The target was a polymer-forming cytoskeletal protein from Gammaproteobacteria, with the sequence: MFDKSKKEPEKKAAAPAAKSSAPASKPASVSNSGQTTTIGASINLNGELKGNEDLLIQGQVEGNIFLKEHNLTIGEQGKIKANAFAKTITVRGELTGDLNGLDKVTITSTGRVRGNIIAPKVILEEGATFKGSIDMDAKAGKPAAQPASAKSA

The starting design was a minibinder of 71 residues: SPPRQTLIFERPGNPPLVFEIPADVSEAEARRRMREFLEAYRRQPRPSARLLAAMRALFRNILERIRARNQ

Predicted complex (target, then binder):
């Protein structure tokens, strides 16, 4: 027997629209419930990540990441040693490797990137750290057909 | 129309600083636009020396790429 009626329904008369969806309505926050993969902070992955959905990485990934028309976000806890290809790439944590963003690459204020960035638009928030090369003029509309040969960075 | 190349410096509580050049820009024109952008930033009331240094470093990197491609 649930008694939502005793839950001050009058006071919460607007609650019907705010109740179960009251908690800041997750749809208003991200809305990626069906097409976002999250890799938690305790997870270590080694290999290739391929997908056709947005990816949020909060753990460690080594290898290659390929998200054709989707967004890659590296959270503040993320530590990535990988070559990444995506439509947009946002780095809030650490990334070592080559980044190929079809549309843009963003390094947020907590982001630390080492390696080569290839994107037509590069956004640096104040506080971001970048070491390496930026190529905004190369093949911006075309994915890197092959990852750069192993580099002796 | 060649694609645009955009570099954006975001600052909390301030409008973003946007630098754009055409993809086919010559080295000379890129240098001129970079100089004008740095000069315009220096005229603001309180320019950050740290941000200026970051701008110069990135501009040098971009210029080296332009020079290598056209040579």
């Amino acid at each position: 027997m649930f008694d939502k009626s005793k839950k001050e329904p009058e006071k919460k008369a607007a609650a019907p629209a705010a109740k179960s969806s009251a908690p800041a309505s997750k749809p208003a926050s991200v809305s990626n419930s069906g097409q976002t993969t999250t890799i938690g902070a305790s997870i270590n992955l080694n290999g290739e990540l391929k997908g056709n959905e947005d990816l949020l990485i909060q753990g460690q990934v080594e290898g290659n990441i390929f998200l054709k028309e989707h967004n890659l976000t590296i959270g503040e806890q993320g530590k990535i040693k990988a070559n990444a290809f995506a439509k947009t790439i946002t780095v809030r944590g650490e990334l070592t490797g080559d980044l190929n963003g079809l549309d843009k690459v963003t390094i947020t204020s907590t982001g630390r990137v080492r390696g080569n960035i290839i994107a037509p638009k590069v956004i640096l928030e104040e506080g971001a750290t970048f070491k390496g090369s930026i190529d905004m003029d190369a093949k911006a509309g075309k994915p890197a057909a092959q990852p750069a040969s192993a580099k002796s960075a | 129309s060649p694609p645009r190349q955009t570099l954006i410096f975001e600052r909390p509580g301030n409008p973003p600083l946007v630098f754009e050049i055409p993809a086919d820009v010559s080295e000379a024109e890129a240098r001129r636009r970079m100089r004008e952008f740095l000069e315009a930033y220096r005229r603001q009331p309180r320019p950050s020396a740290r941000l200026l240094a970051a701008m110069r470093a990135l501009f040098r990197n971009i210029l080296e790429r332009i020079r290598a491609r056209n040579q």

All structures and effects on binding described here were computed, and none was measured in an assay.

The site comprised two stretches of the target, roughly Ala119 to Glu126 and Ala128 to Ala138; every residue numbered above 100 below belongs to the target, and the rest to the binder. The binder's first strand paired with the first stretch through backbone hydrogen bonds from Thr6, Ile8 and Glu10. Its second helix lay along the other stretch, presenting Leu58, Asn61, Ile62 and Arg65. Each trial was made on the running best, initially the starting design, and compared with it.

The first trial put methionine in place of Leu7, a strand residue resting against target Val122 and Met136. The mutation seemed to leave predicted affinity lower, and it was dropped. The binder could no longer be placed reliably on the target. A longer, more flexible side chain may have fitted this hydrophobic patch less well.

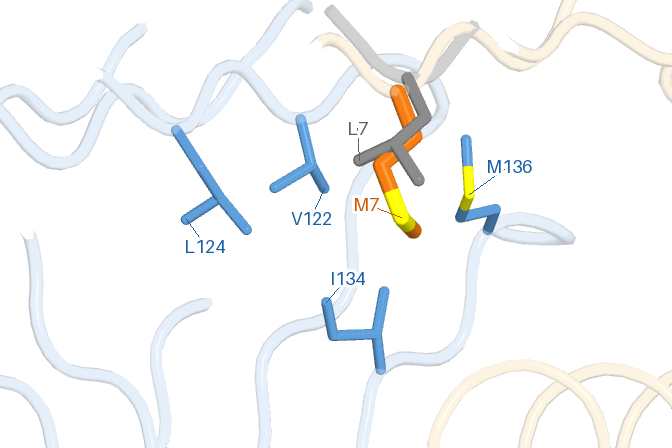
Methionine (orange) in place of binder Leu7 (gray), with target Val122, Leu124, Ile134 and Met136 in blue. Each close-up shows one of several predicted models, with close polar atoms joined by dashes; the discussion ignores those that don't recur across predictions.

The second trial combined methionine in place of Phe9, which grazed target Leu124, with alanine in place of Arg65, which hydrogen-bonded to Ser133 and lay against Asp135. The pair was of interest because it impaired predicted binding, and it was discarded. No dependable complex emerged, and either the missing ring or the shortened helix side chain could have been responsible.

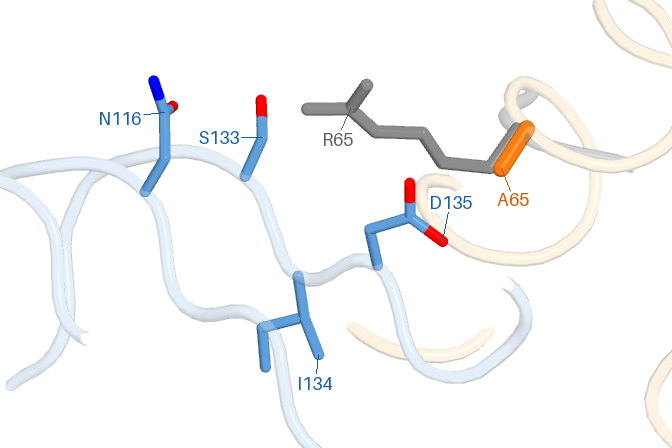
Alanine in place of Arg65, laid onto the earlier design's pose, with target Asn116, Ser133, Ile134 and Asp135.

The third trial placed glutamate in place of Arg11, a loop residue in marginal contact with target Glu126. Once it was introduced, the modelled interaction weakened, so arginine stayed. The binding geometry became uncertain, but repulsion between neighbouring carboxylates was a plausible cause.

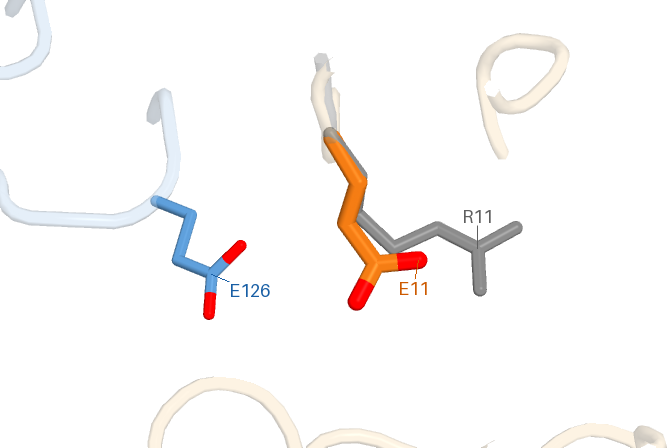
Glutamate in place of Arg11, with target Glu126.

The fourth trial used lysine in place of Arg69, a second-helix residue with no persistent target contact. With this change, the binder was predicted to bind about as before, and the running best stood. Lys69 formed a salt bridge with Asp137, whose benefit may have been offset by the cost of drawing both charges away from water.

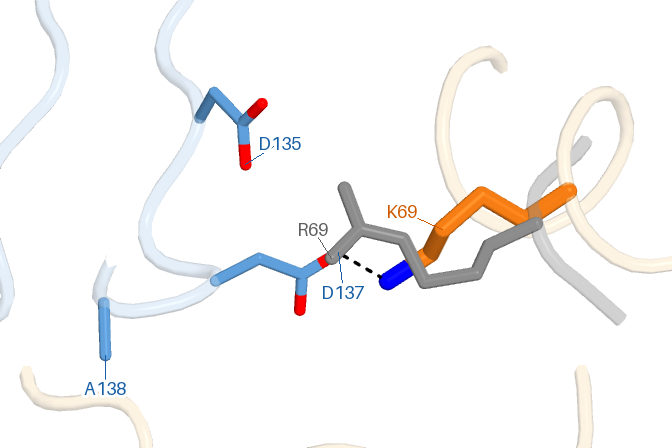
Lysine in place of Arg69, with target Asp135, Asp137 and Ala138.

The fifth trial tested methionine in place of the same unengaged Arg69. The variant's computed affinity was roughly maintained, and it was not kept. Met69 only brushed Asp137, and Asn61 lost its hydrogen bond to the Ile134 backbone. A positive charge at position 69 thus appeared dispensable in this design.

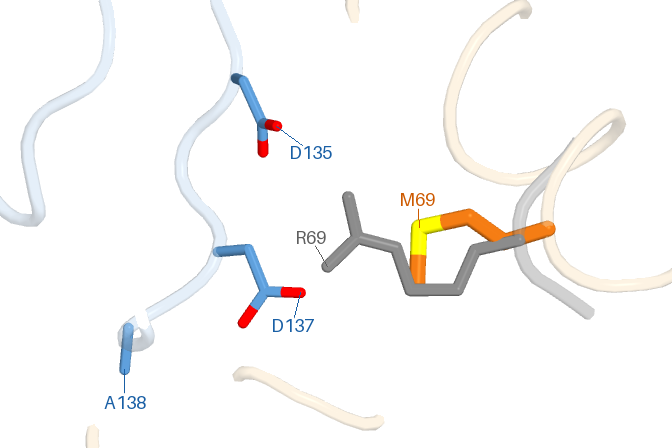
Methionine in place of Arg69, with target Asp135, Asp137 and Ala138.

The sixth trial joined valine in place of Leu7, the neighbour of target Val122 and Met136, with histidine in place of the uninvolved Arg69. Together they appeared to lower predicted affinity and were set aside. No reliable arrangement was found. The earlier tolerance at position 69 cast suspicion on the smaller valine, although neither mutation was tested alone.

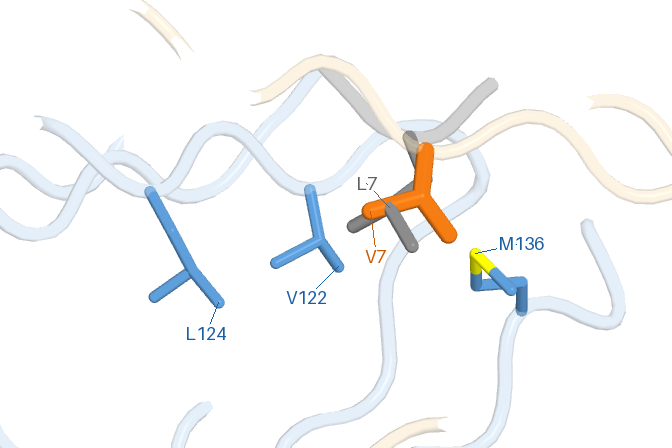
Valine in place of Leu7, with target Val122, Leu124 and Met136.

The seventh trial introduced histidine in place of Leu58, which nestled against target Leu124, Phe130 and Ile134, and tyrosine in place of Arg65, the partner of Ser133 and Asp135. This variant was notable for impairing modelled binding, and it was rejected. Its placement was unresolved. A polar ring would probably suit that hydrophobic cluster poorly, but the tyrosine may also have contributed.

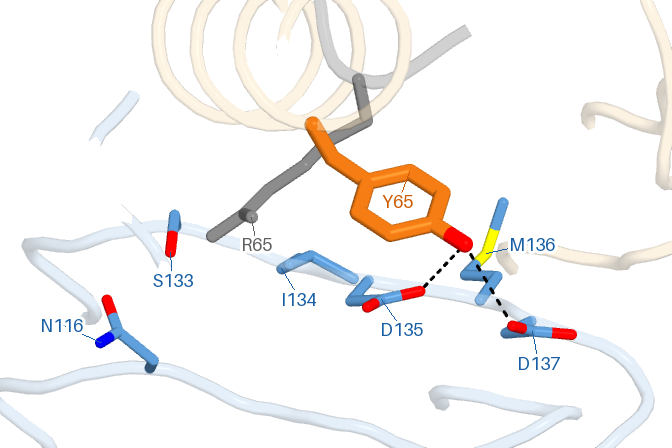
Tyrosine in place of Arg65, with target Asn116 and Ser133 through Asp137.

The eighth trial paired glutamate in place of Arg11, at the edge of target Glu126, with isoleucine in place of Leu38, a first-helix residue lacking steady target contact. With both introduced, the predicted interaction weakened, and neither was retained. There was no trustworthy complex to inspect. Glutamate had already been harmful alone, so little could be inferred about isoleucine.

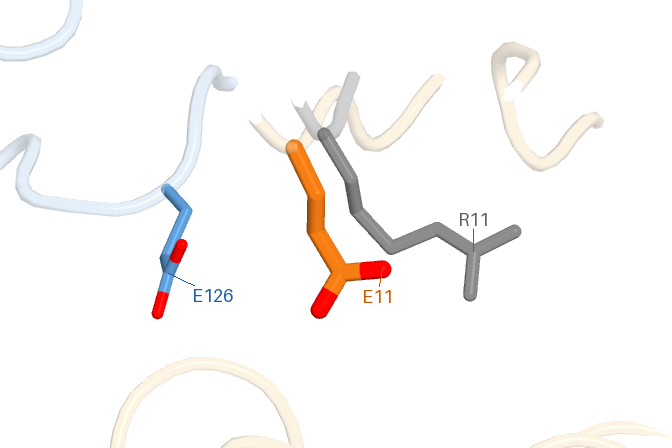
Glutamate in place of Arg11, shown beside target Glu126.

The ninth trial put glutamine in place of Asn61 and isoleucine in place of Arg65. Asn61 had hydrogen-bonded to the backbone of target Gly132 and Ile134, and Arg65 to Ser133. So altered, the binder was expected to bind more loosely, and the starting design remained the running best. The new contacts could not be established, but lengthening one polar side chain and removing another may have disrupted this bonding.

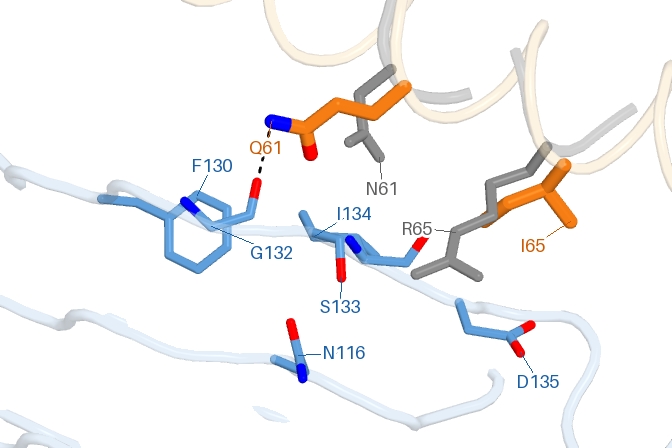
Glutamine in place of Asn61 and isoleucine in place of Arg65, with target Asn116, Phe130 and Gly132 through Asp135.

The tenth trial tested glutamine in place of Ala54, a second-helix residue with no lasting target contact. Predicted affinity increased greatly, and the variant became the running best. Gln54 hydrogen-bonded to the backbone of Ala128, although the bond from Asn61 to Ile134 disappeared. The longer side chain probably anchored the helix to a target loop that alanine could not reach.

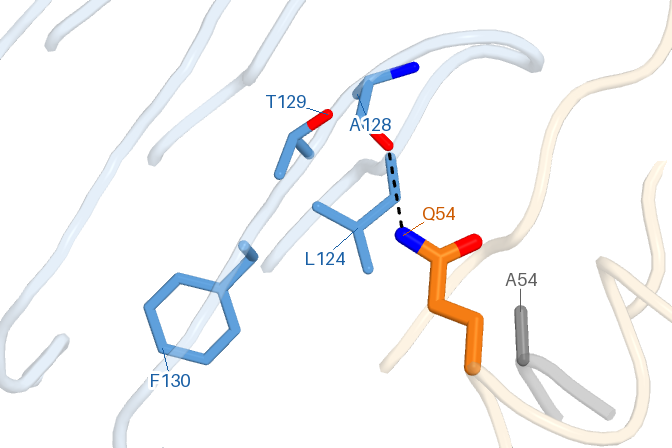
Glutamine in place of Ala54, with target Leu124, Ala128, Thr129 and Phe130.

The eleventh trial combined methionine in place of Leu7, now resting on target Val122, with valine in place of Ile8, whose side chain lay across Lys121 and Ile123. The pair seemed to leave computed affinity far lower and was dropped. Met7 reached Val122 and Ile134, while Val8 kept its backbone bonds and its contact with Ile123 but lost Lys121. Elsewhere, Leu58 gained contact with Leu124, and Ile62 parted from Met136. Reduced coverage by valine may have compounded the penalty seen earlier with methionine.

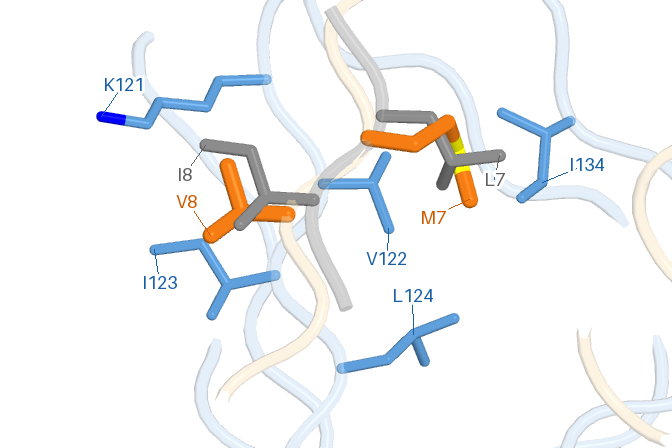
Methionine in place of Leu7 and valine in place of Ile8, with target Lys121 through Leu124 and Ile134.

The twelfth trial used asparagine in place of Phe9, by now seated against target Leu124, and methionine in place of Ala23, a loop residue without steady target contact. The combination merited attention because it severely impaired predicted binding, and it was abandoned. No credible bound arrangement remained. Losing the hydrophobic ring was the likelier cause, though this was not isolated.

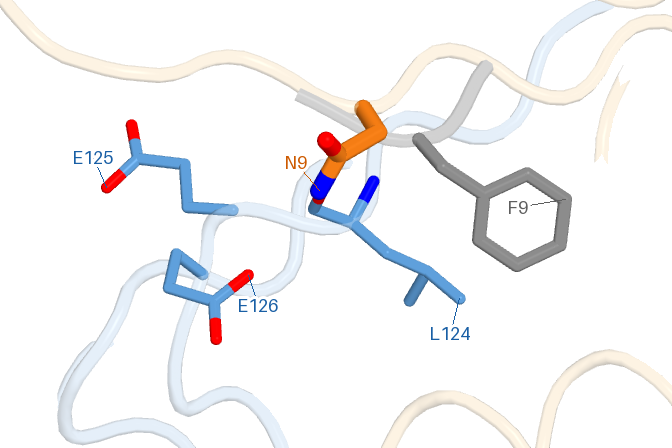
Asparagine in place of Phe9, with target Leu124, Glu125 and Glu126.

The thirteenth trial introduced isoleucine in place of Leu7, which touched target Val122, and leucine in place of Glu10, which lay against Ile123 and the similarly charged Glu125. Once both were present, the modelled interaction strengthened greatly, giving a new running best. Ile7 met Ile134, and Leu10 preserved the packing and backbone bonds of glutamate. Gln5 exchanged its hydrogen bond to the Met136 backbone for bonds to Ala119 and Pro120 and left Asp137, while Ile66 settled against Met136. Relief of charge repulsion was a reasonable explanation, but repacking around Ile7 could have shared the credit.

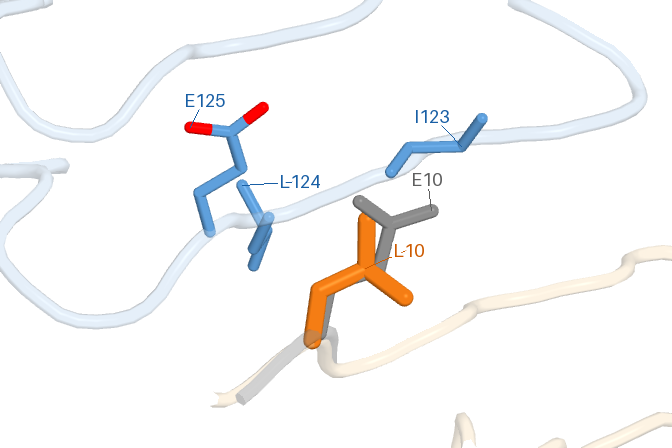
Leucine in place of Glu10, with target Ile123, Leu124 and Glu125.

The fourteenth trial put alanine in place of Phe9, the strand residue lying against target Leu124. With this mutation, the binder was predicted to bind much more loosely, so phenylalanine stayed. Ala9 scarcely reached Leu124, Gln5 lost its bond to Pro120, and Ile62 no longer packed against Ile134. The ring's bulk apparently supported both the local contact and the surrounding interface.

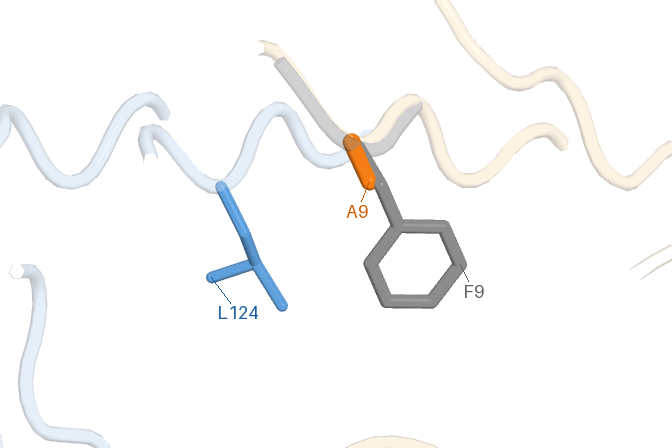
Alanine in place of Phe9, with target Leu124.

The fifteenth trial joined aspartate in place of Thr6, which paired with target Pro120 and Val122 and leaned on Lys121, with asparagine in place of Arg11, now resting against Glu126. The variant's computed affinity decreased sharply, and it was discarded. Asp6 kept the backbone pairing but lost Lys121 despite their opposite charges, and Asn11 only skimmed Glu126. Gln5, Ile62 and Ile66 also lost contacts. Aspartate's poor suitability for strands and asparagine's shorter reach may both have mattered.

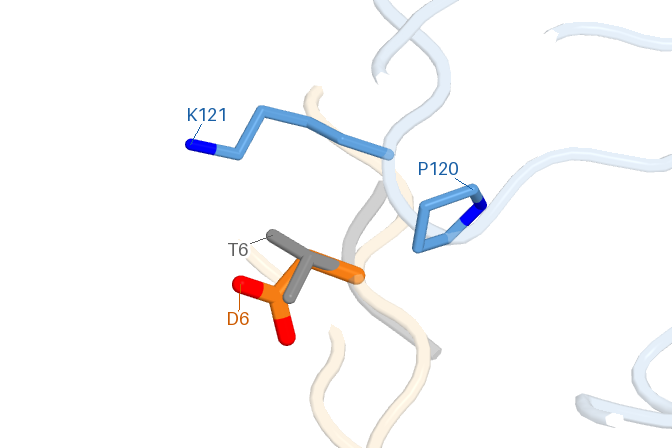
Aspartate in place of Thr6, with target Pro120 and Lys121.

The sixteenth trial tested alanine in place of Pro22, a second-strand residue in faint contact with target Met136. The mutation appeared to leave predicted affinity higher, and it was kept. Ala22 touched Met136 just as lightly, while Pro3 gained contact with Ala138. The local contacts did not explain the gain; removing proline may have let the strand relax.

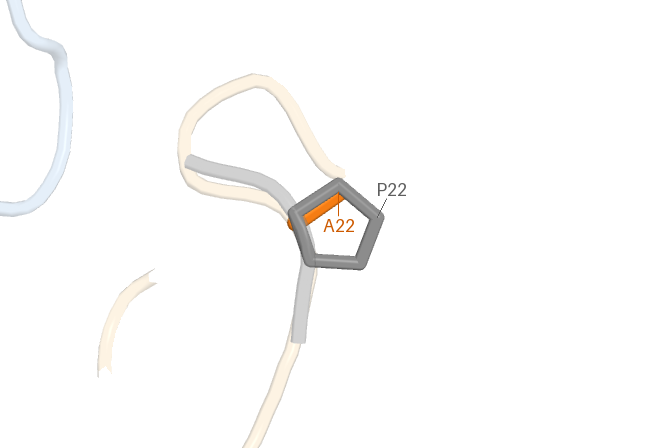
Alanine in place of Pro22, with no target residue near enough to be drawn.

The overall best design carried Ile7, Leu10, Ala22 and Gln54 and was predicted to bind far better than the start. Its sequence was: SPPRQTIIFLRPGNPPLVFEIAADVSEAEARRRMREFLEAYRRQPRPSARLLAQMRALFRNILERIRARNQ

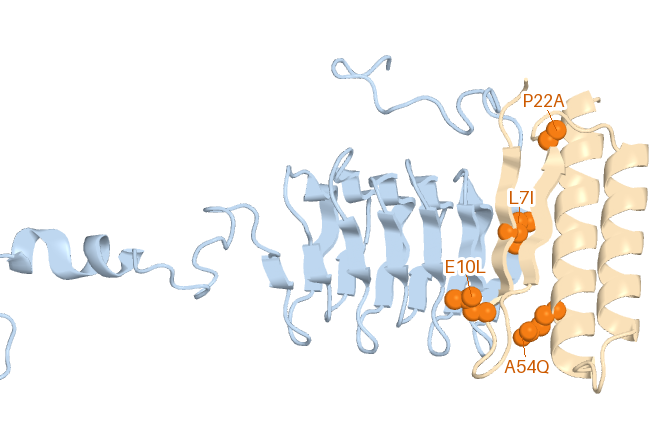
The whole final complex, with the target pale blue, the binder pale orange and side chains that differ from the start as orange spheres.

Taken together, the predictions favored a binder strand paired with target Pro120 to Glu126, carrying threonine at position 6, isoleucines at 7 and 8, a bulky hydrophobic ring at 9 and uncharged leucine at 10. Of these, only the ring was supported by a single mutation. On the helix, they favored glutamine at 54 to reach the Ala128 backbone. The best design also retained hydrophobic residues at 58, 62 and 66 against Phe130, Ile134 and Met136, and polar Asn61 and Arg65 along Gly132 to Asp135. Alanine was preferred to proline at 22, while position 69 tolerated lysine or methionine. The predictions disfavored methionine at 7, a small residue at 9 and acidic side chains facing target Glu126 and probably Glu125.